# Editing a minibinder against an ArsR-type protein

The starting design is a 71-residue, three-helix minibinder set against an HTH arsR-type domain-containing protein from Actinomycetes.

Target: MAAAFKALSDPVRVRLLSLIASHPGGEAYVNTLSSAFDLTGPTISHHLRVLRNAGLIDCERRGTWVFYWVIPSALERLSAVLNVPAKTVP

Starting binder: SEEELLAKIRKVLEKYEKRFEELFGEKGKSEELAERAFRRFKPIVVIIALSGNLGSAEEIFDEFPENFLKQ

Folding the sequences together gives this model.
């Protein structure tokens, strides 16, 4: 959980996660993601690696293209923070 | 404090849920579809708030529903 929050302290990585999560089927090409930013391909790839290493996204190479998707359990864990009731009744 | 942060997050989420309903209604979409879109958006708002980047939520809000509706 702490690694996920650290990975998402960067506005670029927040937007990347949002773009991947919002796309149909929950998958996005690296080219689609790169076109949304005024940044270099290596810079975008670095950010995607940080997100993947934090357990937030995963990827698959399909030919010359790489697809990314958000790991469903990661979203569930993050949502659960808000579903926990206010600290205990005694 | 943690209680104050969580209360702030809940207020922000209520705001965006209402904005999703309004936006989807303007596009002629059902409340159910708006709720599904918001449920996917919600953990991202949590992350933004907890990471100190809450200002980014406005930018993502305009983008997220359009991408979601391409399904």
């Amino acid at each position: 959980m702490a690694a996920a929050f650290k990975a998402l302290s960067d506005p670029v990585r927040v937007r990347l996660l949002s773009l991947i999560a919002s796309h149909p089927g929950g998958e996005a090409y690296v080219n689609t993601l790169s076109s949304a930013f005024d940044l270099t391909g290596p810079t975008i790839s670095h950010h995607l690696r940080v997100l993947r290493n934090a357990g937030l996204i995963d990827c698959e190479r399909r030919g010359t293209w790489v697809f990314y998707w958000v790991i469903p359990s990661a979203l569930e864990r993050l949502s659960a923070v808000l579903n926990v009731p206010a600290k205990t009744v005694p | 404090s943690e209680e104050e942060l969580l209360a702030k997050i809940r207020k922000v989420l209520e705001k965006y849920e209402k904005r999703f309903e309004e936006l989807f209604g303007e596009k002629g979409k059902s409340e159910e579809l708006a709720e599904r879109a918001f449920r996917r958006f919600k953990p991202i708002v949590v992350i933004i708030a907890l990471s100190g980047n809450l200002g980014s939520a406005e930018e993502i809000f305009d983008e997220f529903p359009e991408n979601f509706l391409k399904q």

The binder's second helix lies on a hydrophobic patch that includes target Phe5, Leu8, Leu75, Leu78 and Leu82. Its first helix also reaches target Leu82, while its third follows target Arg15 through Ser22. All structures and outcomes here are unverified predictions from a model, not measurements. Edits always name binder residues.

1. Is the Lys42→Val, Ser51→Thr, Asn67→Ile mutant worth synthesizing for tighter binding? No, it is predicted to bind worse. In the starting design, Lys42 has no steady contact, Ser51 hydrogen-bonds to the backbone of target Leu8, and Asn67 to target Ser22. Isoleucine cannot make that side-chain bond, but the mutant's placement is too uncertain to assign a cause.

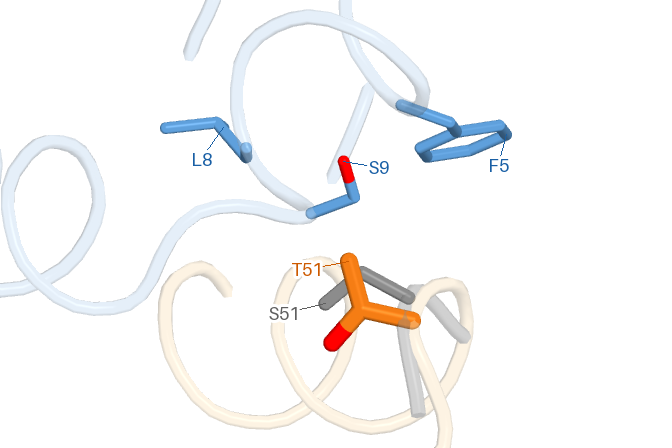
Ser51→Thr, overlaid on the earlier pose near target Phe5, Leu8 and Ser9, with the old side chain gray, the new orange and target residues blue. Dashes in these pictures mark polar contacts in a single prediction; the text follows the consensus of the predictions, so the two can differ.

2. Do Lys42→Asn, Ile48→Ser, Ser56→Asp and Glu63→Ile weaken binding? Yes, the model expects so. No reliable pose emerges. The edits remove Ile48's hydrophobic cover for target Val14 and the charge Glu63 pairs with target Arg15, and either could matter.

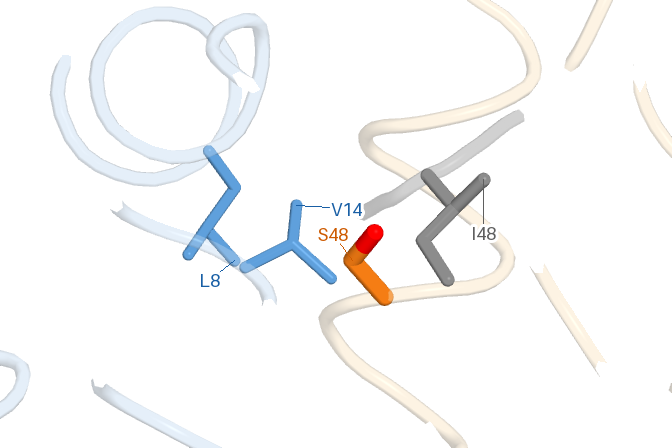
Ile48→Ser beside target Leu8 and Val14.

3. Could you say whether the binder attaches better after Pro43→Tyr, Ile44→Leu and Phe68→Leu? No, it is predicted to attach less well. Pro43 and Ile44, in the second helix, rest on target Leu75 and Ser18. A bulky tyrosine may crowd that spot, though the new arrangement is unresolved.

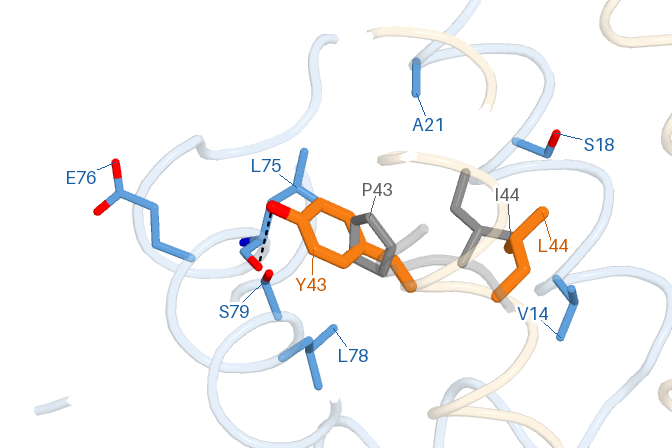
Pro43→Tyr and Ile44→Leu near target Ser18, Leu75 and Leu78.

4. Relative to the running best, is the Val46→Ala, Ser51→Thr, Asn53→Gln, Phe64→Asn mutant tighter or looser? Looser, by prediction, with no dependable pose. Val46 covers target Leu82 and Phe64 covers target Ala21 and Ser22, so shrinking both may give up buried surface.

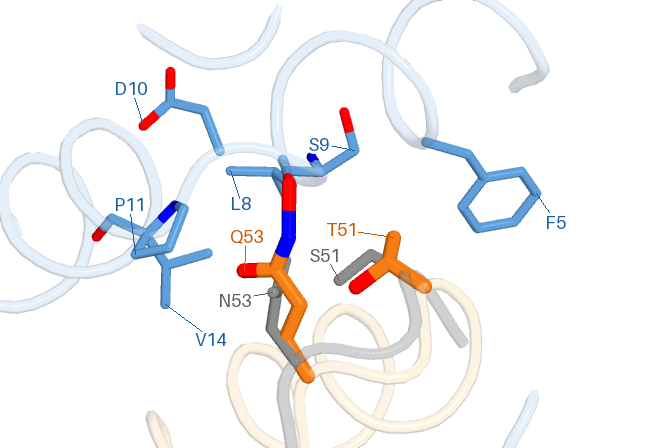
Asn53→Gln and Ser51→Thr near target Leu8 and Ser9.

5. Are Lys42→Val, Ile60→Leu, Pro65→Val and Asn67→Ile tolerated without loss of affinity? Yes, and predicted affinity even improves. In the third helix, Leu60 meets target Arg15 where isoleucine met Ser18, and Ile67 trades a hydrogen bond for packing against target Ser22 and His23. Val42 grazes target Ser79 and Leu82, while Val65 makes no steady contact. Broader packing may outweigh the lost hydrogen bonds, which include Ser51's. This becomes the running best.

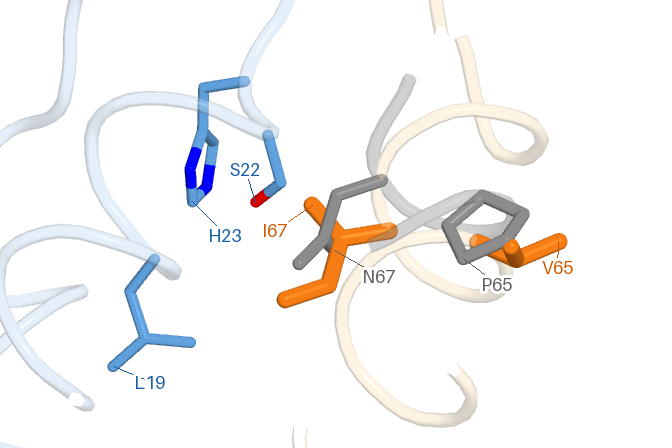
Asn67→Ile and Pro65→Val near target Ser22 and His23.

6. Is the Ile9→Ala, Arg39→Gln, Leu50→Asn mutant worth making for tighter binding? Yes, probably, as it is predicted to bind better. Gln39, in the second helix, hydrogen-bonds to the backbone of target Pro85, where arginine had no steady partner. Ala9 and Asn50 keep their predecessors' contacts with target Leu82 and Phe5, and Val46 also reaches that phenylalanine. The added contacts may explain the gain. All three edits carry forward.

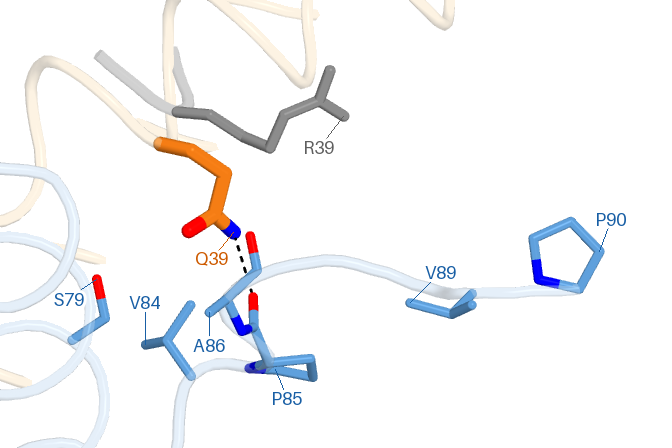
Arg39→Gln near target Val84, Pro85 and Ala86.

7. Do Leu6→Ile, Arg10→Leu, Asn50→Gly and Phe68→Leu weaken binding? Yes, greatly, in the prediction. The complex cannot be placed with confidence. Leucine cannot replace the hydrogen bond from first-helix Arg10 to the backbone of target Leu82, and glycine leaves no side chain for target Phe5.

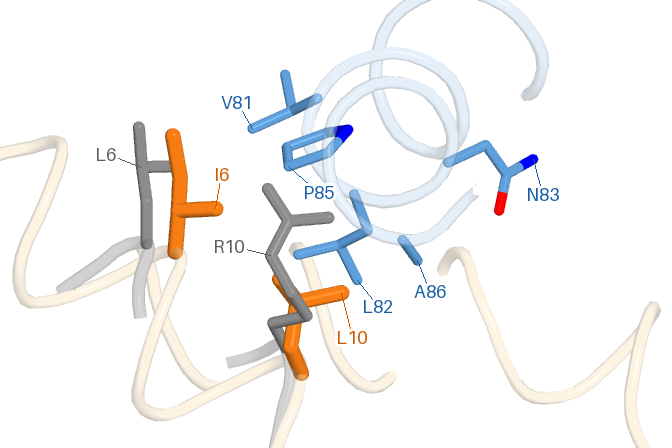
Arg10→Leu and Leu6→Ile beside target Val81 and Leu82.

8. Does the binder attach better after Glu14→Ala, Gln39→Arg, Asn50→Leu and Phe64→His? No, its predicted attachment is far poorer. Two edits restore starting residues, and Glu14 has no steady contact to lose. A more polar ring at 64 may suit target Ala21 and Ser22 poorly, but no trustworthy pose confirms this.

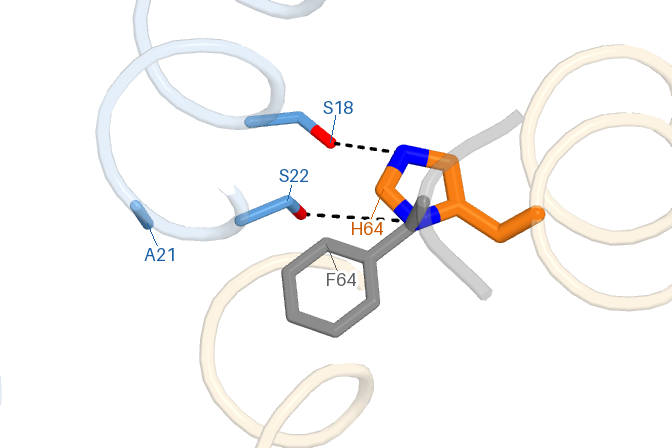
Phe64→His near target Ser18, Ala21 and Ser22.

9. Is the Glu2→Met, Ile48→Leu, Asn50→Leu mutant tighter or looser than the running best? Tighter, as modelled. Leu50 gives target Phe5 a nonpolar partner again, Leu48 brushes target Val14, and Met2 has no steady contact. Arg10 and Ile47 gain packing on target Leu82 and Leu78, while Ala9 and Val46 each lose some. The credit cannot be divided, and this mutant becomes the running best.

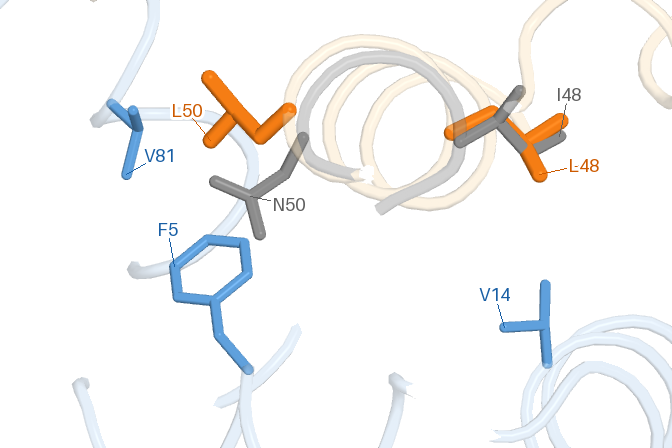
Asn50→Leu and Ile48→Leu near target Phe5 and Val14.

10. Are Pro43→Leu, Ile44→Met, Ile47→Met and Ile67→Val tolerated? No, much predicted affinity is lost. The first three sit in the second helix, whose original side chains fit against target Leu8, Leu17, Leu75 and Leu78. The replacements remain hydrophobic, so shape may matter here, although their positions are uncertain.

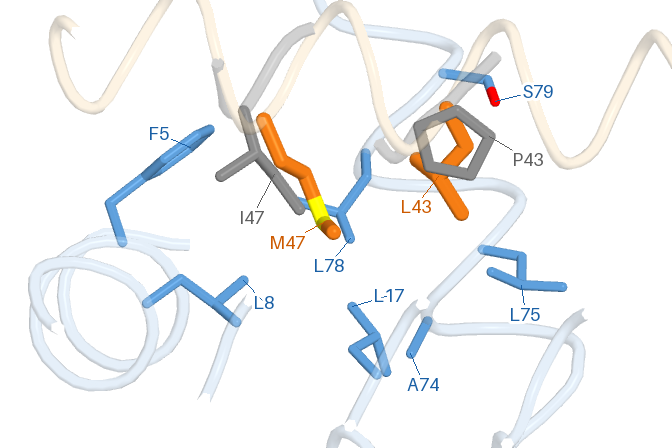
Ile47→Met and Pro43→Leu, overlaid on the earlier pose near target Leu8, Leu75 and Leu78.

11. Is the Glu3→Trp, Pro43→Trp, Glu63→Tyr mutant worth synthesizing? No, it is expected to bind far worse, and finds no convincing pose. Tryptophan may be too large for Pro43's place against target Leu75 and Leu78, and tyrosine lacks Glu63's charge for target Arg15.

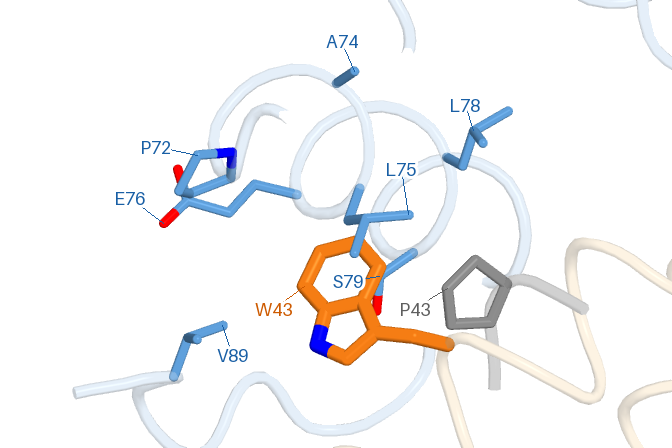
Pro43→Trp beside target Leu75, Leu78 and Ser79.

12. Do Gln39→Arg, Phe41→Trp, Ser51→Thr and Asn53→Gln weaken binding? No, they are predicted to strengthen it. None of the replaced residues has a steady contact in the running best. The longer Gln53, in the third helix, now hydrogen-bonds to the backbone of target Leu8. Thr51 lightly touches target Phe5 and Leu8, Trp41 grazes target Ser18, and Arg39 stays free. Thr51 and Gln53 also appear in mutant 4, so their effect may depend on accompanying edits. All four carry forward.

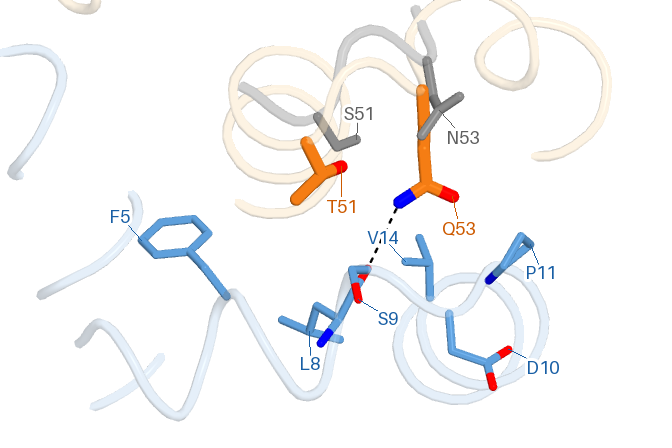
Asn53→Gln and Ser51→Thr near target Phe5, Leu8 and Ser9.

13. Could you say whether attachment improves after Glu63→Pro, Ile67→Thr and Phe68→Arg? No, it is predicted to be much weaker. Pro63 loses the contacts with target Arg15 and Leu19 and may distort the third helix. Thr67 lets go of target Ser22, and Arg68 of target Pro24. Binder Glu59 takes over the salt bridge, apparently without making up the loss.

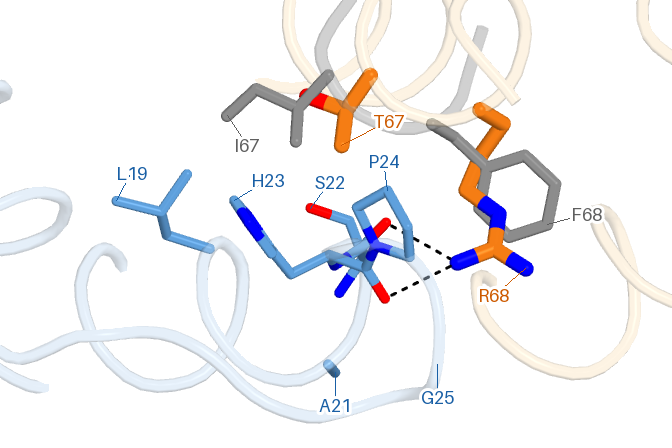
Phe68→Arg and Ile67→Thr near target Ser22, His23 and Pro24.

14. Relative to the running best, is the Ile44→Leu, Leu50→Phe, Leu60→His mutant tighter or looser? Far looser, by prediction. The contacts explain little: Leu44 keeps target Leu17 and Ser18, Phe50 adds target Val81, and His60 adds target Val14, though Arg40 leaves target Leu75. Touching more residues need not mean a better fit.

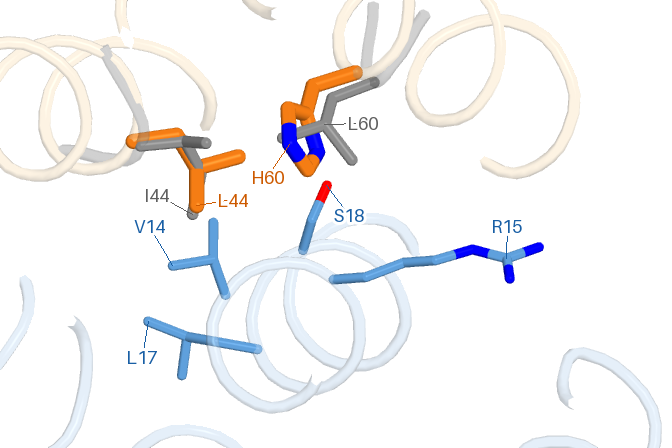
Leu60→His and Ile44→Leu near target Val14, Arg15, Leu17 and Ser18.

15. Are Val42→Gln, Glu63→Asp and Phe64→Leu tolerated? No, computed affinity falls sharply. Asp63 keeps the salt bridge, but Gln42 leaves target Ser79, and Leu64 only skims target Ser22 where phenylalanine covered both it and Ala21. Arg40, Pro43 and Ile44 also lose packing, suggesting that the second helix sits less snugly.

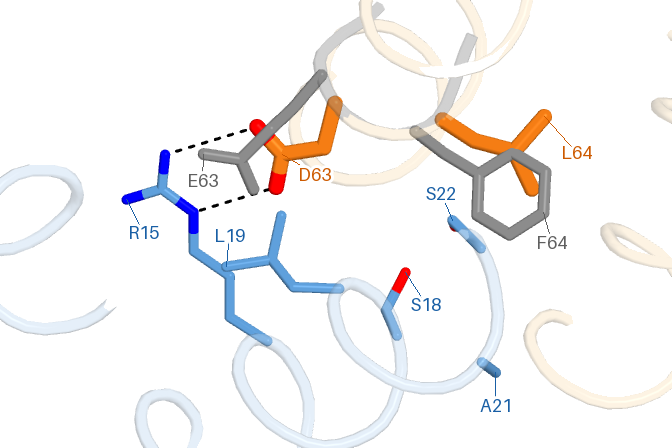
Glu63→Asp and Phe64→Leu near target Arg15, Ala21 and Ser22.

16. Is the Ile47→Lys, Ile67→Ala, Phe68→Leu mutant worth making? No, far weaker binding is predicted. Ile47 nestles among target Leu8, Val14 and Leu78, where burying a charge would probably be costly. The other edits shrink side chains beside target Ser22. With the pose unsettled, neither explanation is certain.

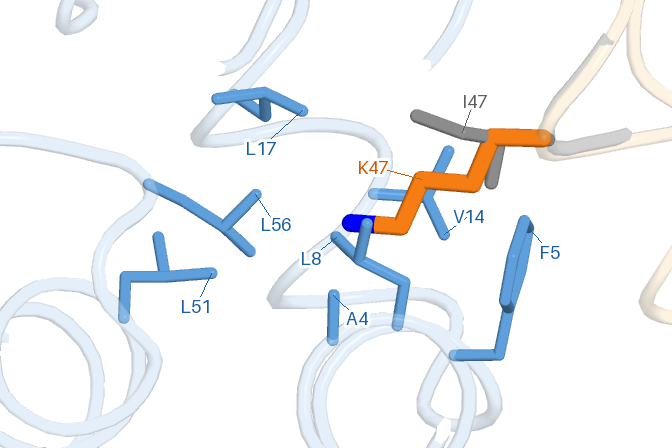
Ile47→Lys, overlaid on the earlier pose near target Phe5, Leu8 and Val14.

17. Do Leu6→Tyr, Leu48→Phe and Phe64→Ile weaken binding? Yes, severely, according to the model. Larger rings replace leucines beside target Val81 and Val14, while the ring over target Ala21 and Ser22 disappears. Crowding and lost cover are both plausible, but no firm pose distinguishes them.

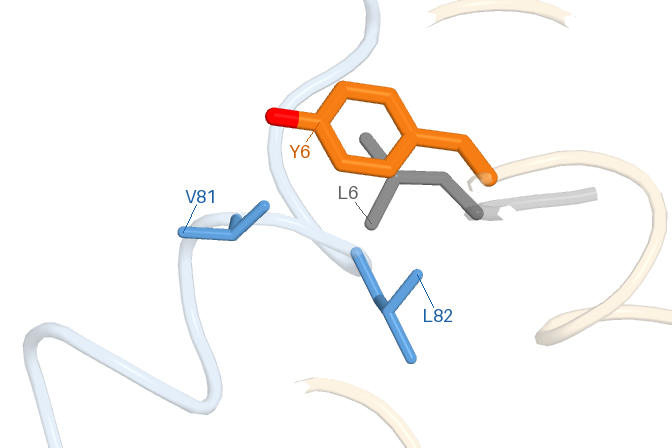
Leu6→Tyr beside target Val81 and Leu82.

18. Does the binder attach better after Met2→Arg, Leu5→Ile, Lys27→His and Val46→Ala? No, predicted binding is about as before. The three first-helix positions make almost no contact, with Arg2 just reaching target Val81. Ala46 still meets target Leu82, joined by Ala9 and Val45, which may offset its smaller size. The running best stays.

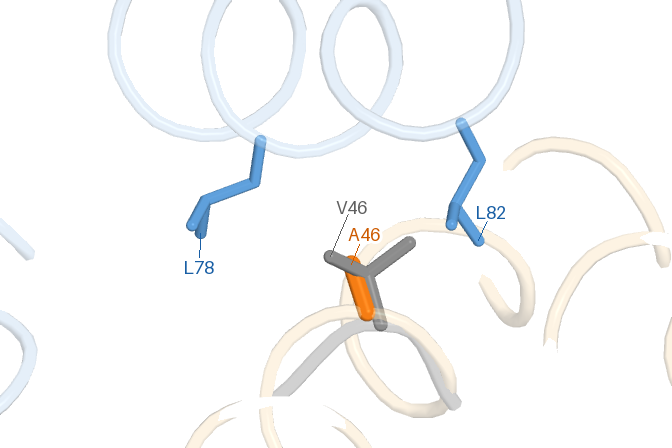
Val46→Ala beside target Leu78 and Leu82.

The best design overall is mutant 12, which builds on mutants 5, 6 and 9 and is predicted to bind far better than the start.

Final binder: SMEELLAKARKVLEKYEKRFEELFGEKGKSEELAERAFRRWVPIVVILALTGQLGSAEELFDEFVEIFLKQ

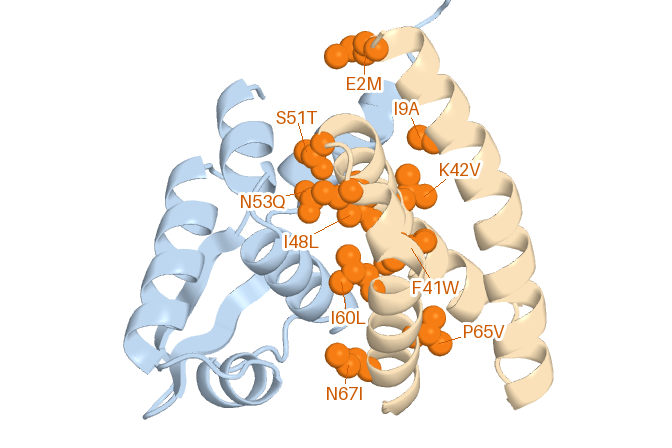
The final complex, with the target pale blue, the binder pale orange and side chains that differ from the start as orange spheres.

What does this target want from a binder? The predictions favor a closely fitted hydrophobic second helix: compact Pro43 against target Leu75 and Leu78, branched Ile44 against target Leu17 and Ser18, Ile47 among target Leu8, Val14 and Leu78, a small side chain at 46 against target Leu82, and Leu50 on target Phe5. In the third helix they favor Leu60 and acidic Glu63 at target Arg15, with nonpolar Phe64, Ile67 and Phe68 covering target Ala21 through Pro24. Around this packing, Arg10, Arg40 and Gln53 donate hydrogen bonds to the target's backbone.

The predictions argue against bulk at 43, charge at 47, losing the glutamate at 63, and replacing either phenylalanine at 64 or 68. Because every mutant combines several edits, these preferences are inferred from patterns, with no single edit isolated.